The starting design is an 88-residue helical minibinder that rests its second, fourth and fifth helices against a eukaryotic ubiquitin carboxyl-terminal hydrolase, MINDY. All structures and outcomes here are computed predictions, untested by experiment.

Target sequence: MQCVFWLQFEGDGRSGCILLLYSAILTRTIKKVISDMDEPTNRLMGAHGYCTQEMVNLLMTGRAASNAFDNVIELDSGGGKKMLLKGIDRQSDIGLLSLFEHYGSCQVGGNFKTPRLPIWVVCSESHFSVLFSLDKDLLTDCKKFDLYYYDGLARQDEEIRLTVECPEYDEGDLVPPLELVIRTRWKKATVSWNGSDPIL

Starting binder: NIEEAMEILKNTDDPQTIVSIVILIALQIKDDDDDDDDDDFEKFEEIIKDIYGENDPAIKTLFQAFIEMAKNGDIEELKLLLKLFGVN

The two are predicted to dock like this:
């Protein structure tokens, strides 16, 4: 997996990425970052240097919520105690889409799926990449539209343009993972890679 | 030990590890000293300036902020920051 936090900060951007992270922490304050989380022992970075959801959410929204779903889910933990699972409480400027939601291991809410700008961070197997549209008026129910894909870890010599079209299809078993990520936002969409090889 | 940690700092190139070491050194200086905090902090600030001063002035400024937090007794906040990254 090449989405280790340190690998994303290598090279000339190394000090800039550290400054961004600690600026976000200090702007929110350390105590508020901790209080944003579901548990005070939760972390911004995993044991092997991987980004936690809390780090992603802090950088994307300014708050280190532990979950990517909308708002708060209250759980009854027994003994009269209630646990609060904290998510995203307002529309974000930049969105998030996740392959792990397709596999059922997380839930991404509407606040991340329908951001103010048509730009999404894509989370797949601890690897981050970007989808964006050049049409700022992109609507949920558009029948046919283009997305542009950028992956800083892949060698991309040329633009990758994906045409997404929403008539309903039952796709075969070998669907590229990026198409599955796209379908978490645009259900049952088909994707044309316009001459590019599917790389996920 | 401050001197051991300083040697590790010079030989480490992982950014989060570097930040953690700087905070740990600042905490050790504050914890270890009744009379000579200012001398030990001054030595540490000079080392930070020597390593980062010309090429990484924003990083130097960040590390100086952590040192100032330790000088001002913001010990619990610095410990909480370390825990956010799995350092205890």
């Amino acid at each position: 997996m090449q989405c280790v936090f340190w690998l994303q900060f290598e090279g000339d951007g190394r000090s800039g990425c550290i400054l961004l992270l600690y600026s976000a922490i200090l702007t929110r304050t350390i105590k508020k970052v901790i209080s944003d989380m579901d548990e005070p022992t939760n972390r911004l970075m995993g044991a092997h240097g991987y980004c936690t959801q809390e780090m992603v959410n802090l950088l994307m929204t300014g708050r280190a919520a532990s979950n990517a779903f909308d708002n708060v889910i209250e759980l009854d933990s027994g003994g009269g105690k209630k646990m609060l699972l904290k998510g995203i409480d307002r529309q974000s400027d930049i969105g998030l889409l996740s392959l792990f939601e397709h596999y059922g291991s997380c839930q991404v809410g509407g606040n991340f799926k329908t951001p103010r700008l048509p730009i999404w961070v894509v989370c797949s197997e601890s690897h981050f990449s970007v989808l964006f549209s050049l049409d700022k008026d992109l609507l949920t129910d558009c029948k046919k539209f283009d997305l542009y894909y950028y992956d800083g870890l892949a060698r991309q010599d040329e633009e990758i343009r994906l045409t997404v079209e929403c008539p309903e299809y039952d796709e075969g078993d070998l669907v590229p993972p990026l198409e599955l990520v796209i379908r978490t936002r645009w259900k049952k969409a088909t994707v044309s890679w316009n001459g590019s090889d599917p790389i996920l | 030990n401050i001197e051991e940690a300083m040697e590790i700092l010079k030989n480490t190139d992982d950014p989060q590890t570097i930040v953690s070491i700087v905070i740990l050194i600042a905490l050790q200086i504050k914890d270890d000293d009744d009379d000579d905090d200012d001398d030990d902090f001054e030595k540490f600030e000079e080392i930070i300036k020597d390593i980062y001063g010309e090429n990484d002035p924003a990083i130097k400024t960040l590390f100086q902020a952590f040192i100032e937090m330790a000088k001002n007794g913001d010990i619990e906040e610095l410990k909480l920051l370390l825990k956010l990254f799995g350092v205890n």

The interface centres on target Y22, which is surrounded by binder V19, L62, F66, L81 and F85 and hydrogen-bonds to binder Q16. On one side, binder P15, A58 and I59 cover the target's R14, S15, I18 and L19. On the other, binder L84 lies against target V33, I34, M37 and L44 and makes a main-chain hydrogen bond with L44.

## Candidate 1: V19T and K83R

For V19T with K83R, predicted binding to the target is lower than at the start. Binder V19, on helix 2, packs against target I18 and Y22, which threonine only grazes. On helix 5, R83 gains a hydrogen bond to the backbone of target P40, but binder A58, I59 and L84 each lose some packing. A hydroxyl in a greasy patch is the likelier culprit, though the edits are not separated.

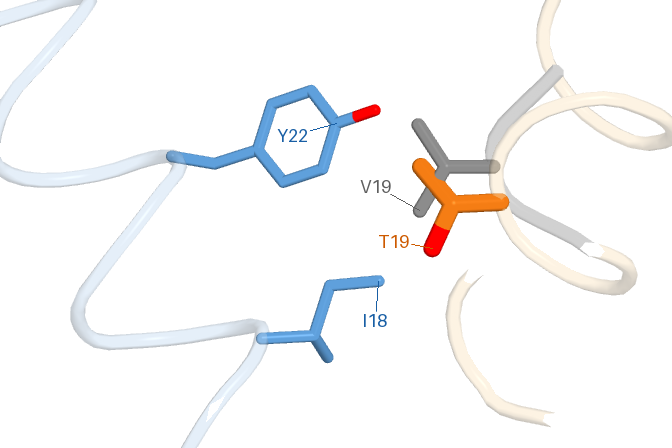
V19T beside target I18 and Y22, with the old side chain gray, the new one orange and target residues blue. Only one of the repeated predictions is pictured each time, with dashes for its possible hydrogen bonds; the text follows the consensus of the predictions, so the two can differ.

## Candidate 2: V19T and E45L

With V19T and E45L, predicted binding suffers badly. Binder position 45, on helix 3, makes no lasting target contact as either residue. T19 now hydrogen-bonds to target Y22, but the binder shifts: its Q16 loses the bond to that tyrosine, and its P15 leaves target R14 and I18. Threonine may be competing for Y22 in this pose.

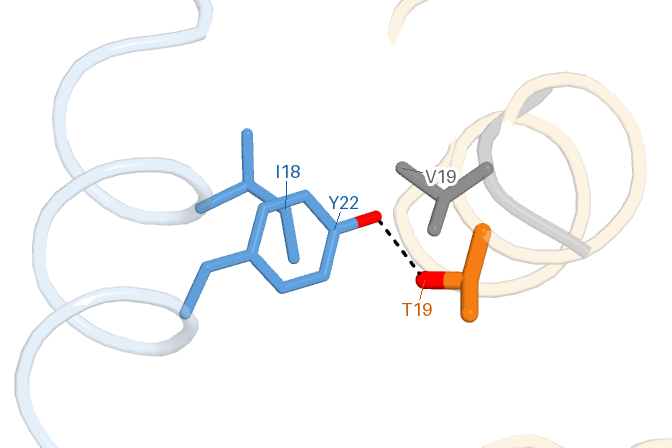
V19T with target I18 and Y22.

## Candidate 3: L62F and L81F

The L62F/L81F variant is predicted to bind less tightly than the running best, still the starting design. On helix 4, F62 keeps leucine's contact with target Y22 and adds L19 and L26. On helix 5, F81 meets the same target Y22, I25 and I30 as before. Binder I59 loses target I18, so the bulkier rings may keep the helices from seating closely.

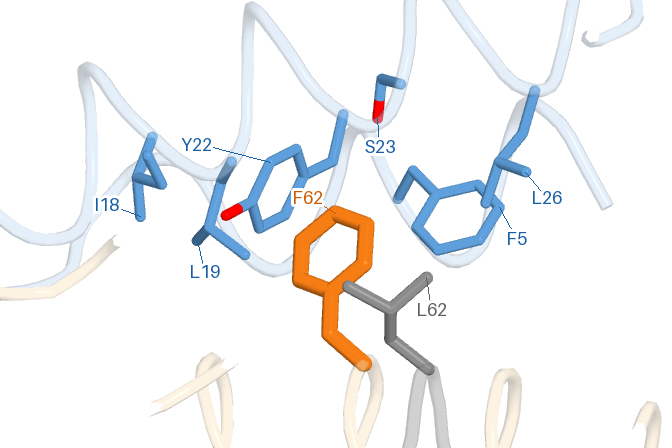
L62F among target I18, L19, Y22 and L26.

## Candidate 4: L80I and L84I

For L80I with L84I, computed binding is far lower. Both helix 5 leucines touch target I34, and binder L84 also fits against target V33, M37 and L44. The variant cannot be placed reliably, leaving no new contacts to inspect. Isoleucine is just as hydrophobic but branches next to the backbone, which may spoil the fit or the helix.

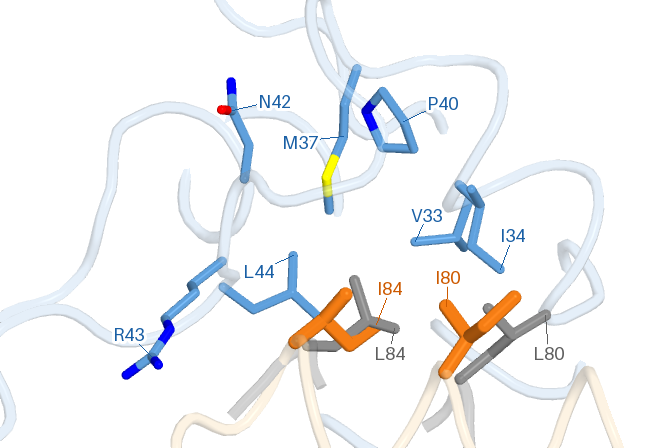
L84I and L80I near target V33, I34, M37 and L44.

## Candidate 5: D14A, P15A and Q16L

With D14A, P15A and Q16L, modelled binding suffers severely. At the start of helix 2, binder D14 brushes target W6, P15 rests on target W6, R14 and I18, and Q16 bonds to target Y22. No dependable pose emerges after the edits. Alanine offers less surface than proline and leucine cannot replace an amide's hydrogen bond, so this end plausibly loses its anchoring.

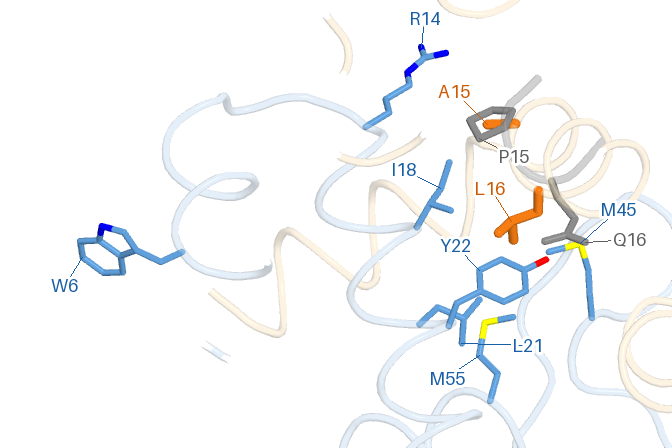
Q16L and P15A with target W6, R14, I18, Y22 and M45.

## Candidate 6: I59F and L80D

The I59F/L80D variant is predicted to bind more tightly than the running best. On helix 4, F59 keeps target S15 and L19 while giving up I18, and on helix 5, D80 still touches target I34. Nearby, binder D14 gains a salt bridge to target R14, P15 meets target S15, and Q16 settles against target Y22. The ring may seat this end better, and aspartate may suit a partly exposed edge, but neither edit can be credited alone. Both are carried forward.

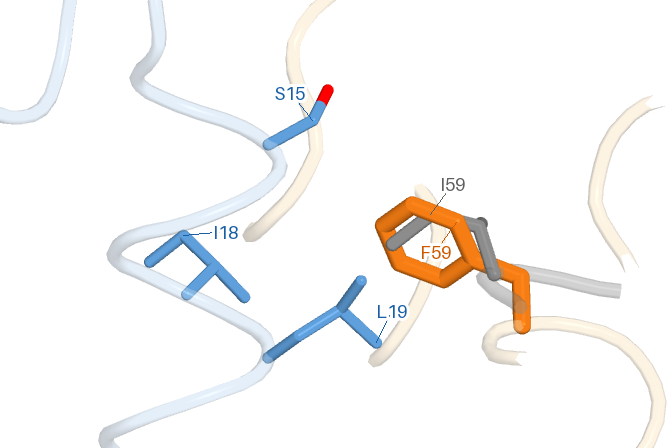
I59F with target S15, I18 and L19.

## Candidate 7: E77N and F85R

For E77N with F85R, both on helix 5, expected binding is much lower than for the new running best. Binder F85 covers target L21, Y22, I25, L44 and M45. Arginine keeps only Y22 and hydrogen-bonds to it, while binder Q16 loses its hold there. E77 lies against target I30, whereas N77 only skims target I30 and K31. Putting a charge into the hydrophobic patch probably costs the most.

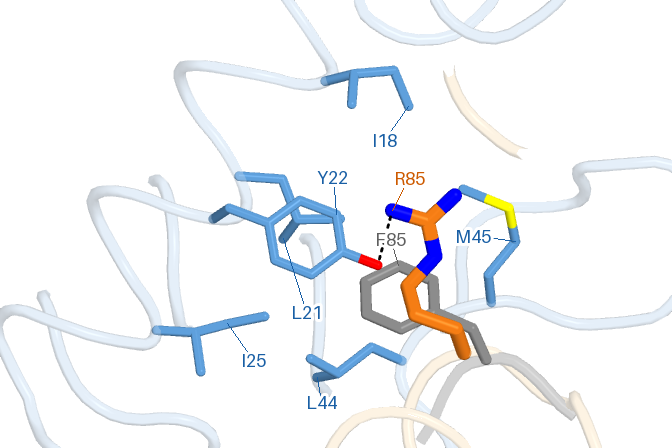
F85R among target L21, Y22, I25, L44 and M45.

## Candidate 8: V19A, F59Q and L81M

With V19A, F59Q and L81M, predicted binding suffers. Binder A19 still reaches target Y22, Q59 keeps target L19 but loses S15, and M81 adds target L26 to leucine's partners. The contacts change too little to explain much. A smaller side chain at 19 and a polar one at 59 may simply bury less hydrophobic surface.

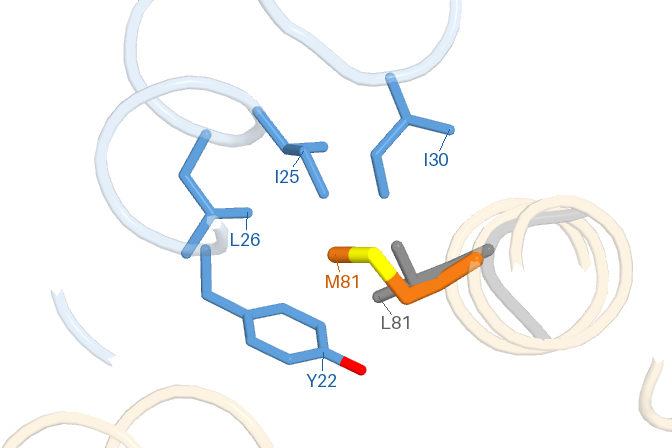
L81M with target Y22, I25, L26 and I30.

## Candidate 9: L62I, E77Q and L84N

The L62I/E77Q/L84N variant is expected to bind far less tightly than the running best. Beforehand, binder L62 touches target Y22, E77 touches target I30, and L84 fills its hydrophobic site while bonding through its backbone to target L44 and M45. Afterwards there is no trustworthy pose. Asparagine is a poor match for that site, and a second collapse involving position 84 suggests the leucine matters, although other edits accompany it both times.

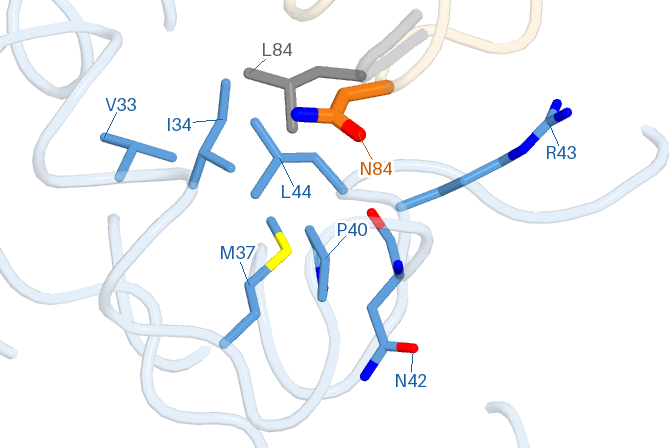
L84N near target V33, I34, M37 and L44.

## Candidate 10: F66Y and E77F

For F66Y with E77F, modelled binding is sharply lower. Binder F66, on helix 4, leans on target Y22, and E77 on target I30, but the variant's placement is too uncertain to give contacts. The added hydroxyl could be buried without a partner, or a ring at 77 could crowd the edge of the site.

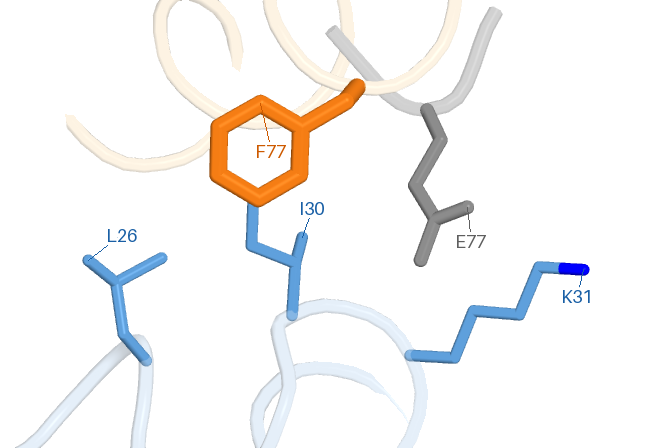
E77F beside target L26, I30 and K31.

## Candidate 11: T17E, K83R and F85M

With T17E, K83R and F85M, predicted binding improves. Binder K83 hardly reaches target R43, whereas R83 hydrogen-bonds to the backbone of target P40, T41 and N42 and lies against T41. A guanidinium group is well suited to a loop's exposed carbonyls. M85 keeps target L21, Y22 and L44, releasing I25 and M45, and binder E77 gains target K31. Position 17, on helix 2, has no steady partner before or after.

K83R also appears in the first candidate, where it engages less of the loop and V19T may mask a benefit, so its own share remains uncertain. All three edits are carried forward.

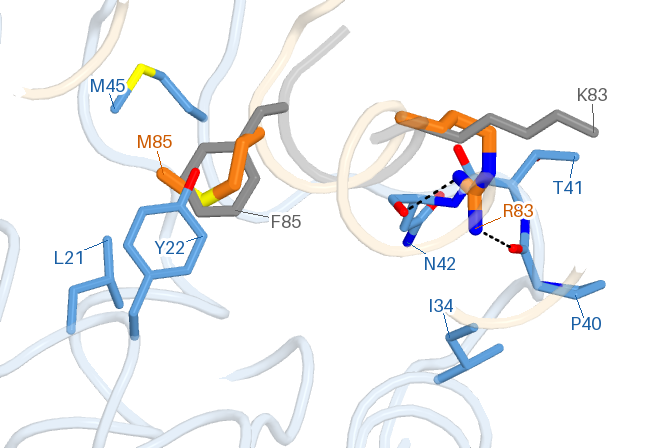
F85M and K83R with target L21, Y22, P40, T41 and N42.

## Candidate 12: D35P and I67V

The D35P/I67V variant is predicted to bind about as tightly as the new running best. Binder position 35 is in a loop and 67 is on helix 4, and neither holds a target contact before or after, which fits the neutral result. The edits are not kept.

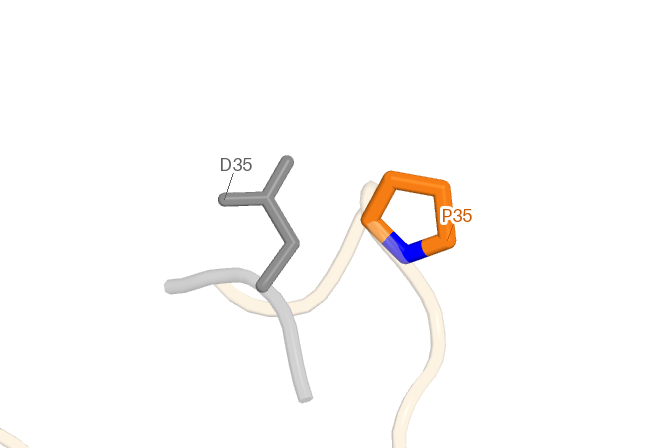
D35P, with the old binder laid onto the new pose and no target residue close enough to draw.

## Candidate 13: Q28D and E77D

For Q28D with E77D, computed binding is about steady. Binder position 28, on helix 2, stays out of the interface. D77 turns glutamate's packing against target K31 into a salt bridge, perhaps worth little because water competes for exposed charges. The running best stands.

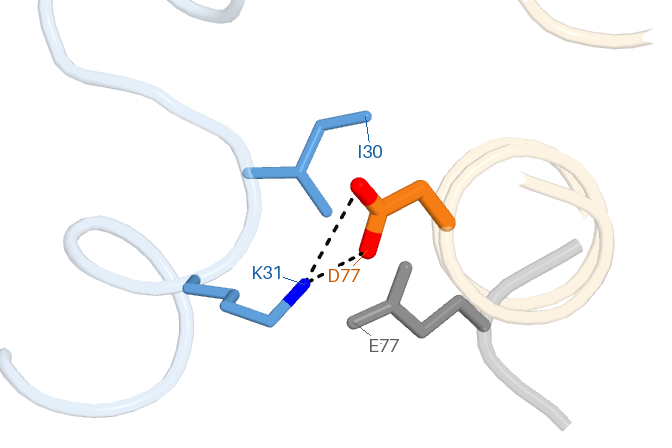
E77D with target I30 and K31.

## Candidate 14: I47A, T61N and E77D

With I47A, T61N and E77D, predicted binding is essentially unaffected. Binder positions 47 and 61, on helices 3 and 4, make no persistent target contact in either form. D77 again pairs with target K31 without evident gain, and none of the edits is retained.

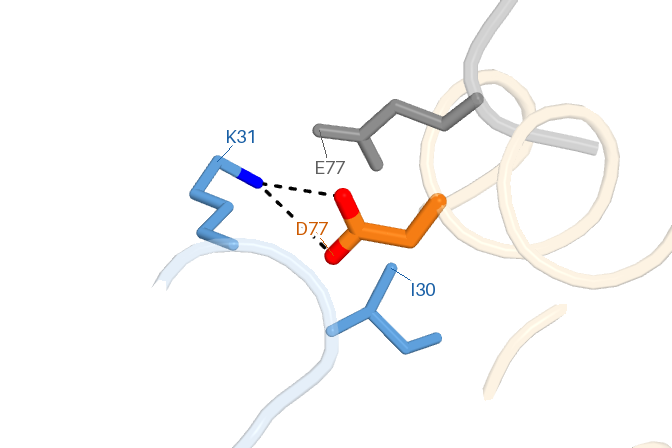
E77D beside target I30 and K31.

## Candidate 15: M69L and L81Y

The M69L/L81Y variant is expected to bind less tightly than the running best. On helix 4, L69 loses methionine's faint touch on target L26 and I30. Y81 keeps target Y22, I25 and I30, but its neighbours rearrange: binder E77, D80 and L84 now meet target I30, and E77 leaves target K31. As with phenylalanine earlier, a ring at 81 may fit less comfortably than leucine.

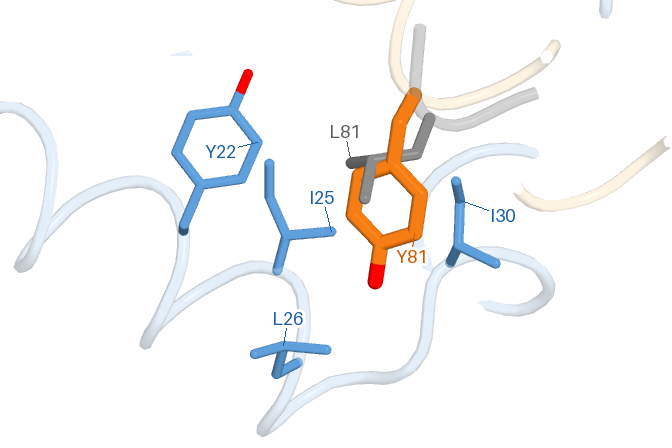
L81Y among target Y22, I25, L26 and I30.

## Candidate 16: V19F and D80V

For V19F with D80V, predicted binding is lower. Binder F19 extends beyond target Y22 to I18 and L19, and V80 touches target I30 as well as I34. Other packing appears too, but binder P15 loses target I18, A58 loses target L19, and E77 loses target K31. The large ring seems to win its contacts by displacing its neighbours.

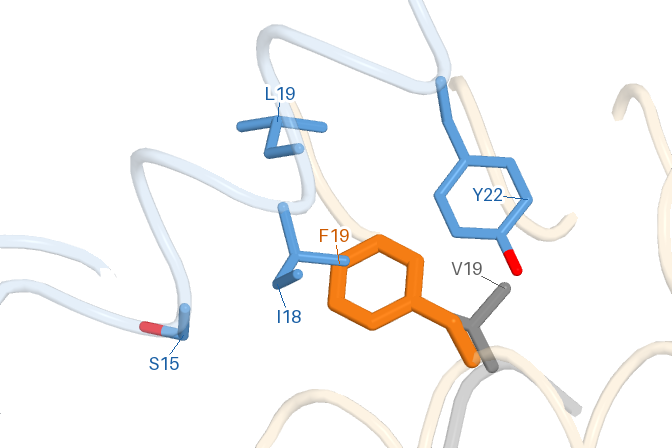
V19F with target S15, I18, L19 and Y22.

## The resulting design

The overall best is candidate 11, which carries T17E, I59F, L80D, K83R and F85M. It is predicted to bind far better than the start, with a confidently modelled interface.

Final binder: NIEEAMEILKNTDDPQEIVSIVILIALQIKDDDDDDDDDDFEKFEEIIKDIYGENDPAFKTLFQAFIEMAKNGDIEELKDLLRLMGVN

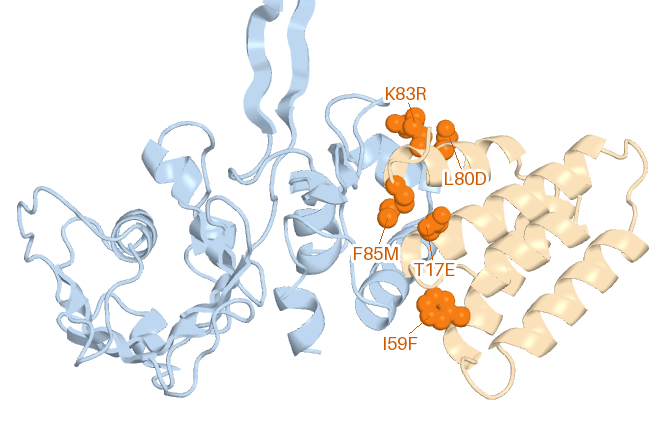
The whole final complex, with the target pale blue, the binder pale orange and side chains that differ from the start as orange spheres.

The predictions favor a closely fitted hydrophobic collar around target Y22, made of binder V19, L62, F66 and L81, with a hydrogen bond from Q16. At one end, they favor binder P15 and an aromatic residue at 59 over the target stretch from R14 to L19. At the other, they favor leucine at 84 against target I34, M37 and L44, a nonpolar residue such as methionine at 85, and arginine at 83 reaching the target backbone from P40 to N42. Acidic side chains are accommodated at binder positions 77 and 80.

Since every candidate combines edits, these preferences are inferences. They argue against polar or resized side chains at binder position 19, aromatic rings at 62, 77 or 81, a charge at 85, and replacing L84 or the P15–Q16 pair.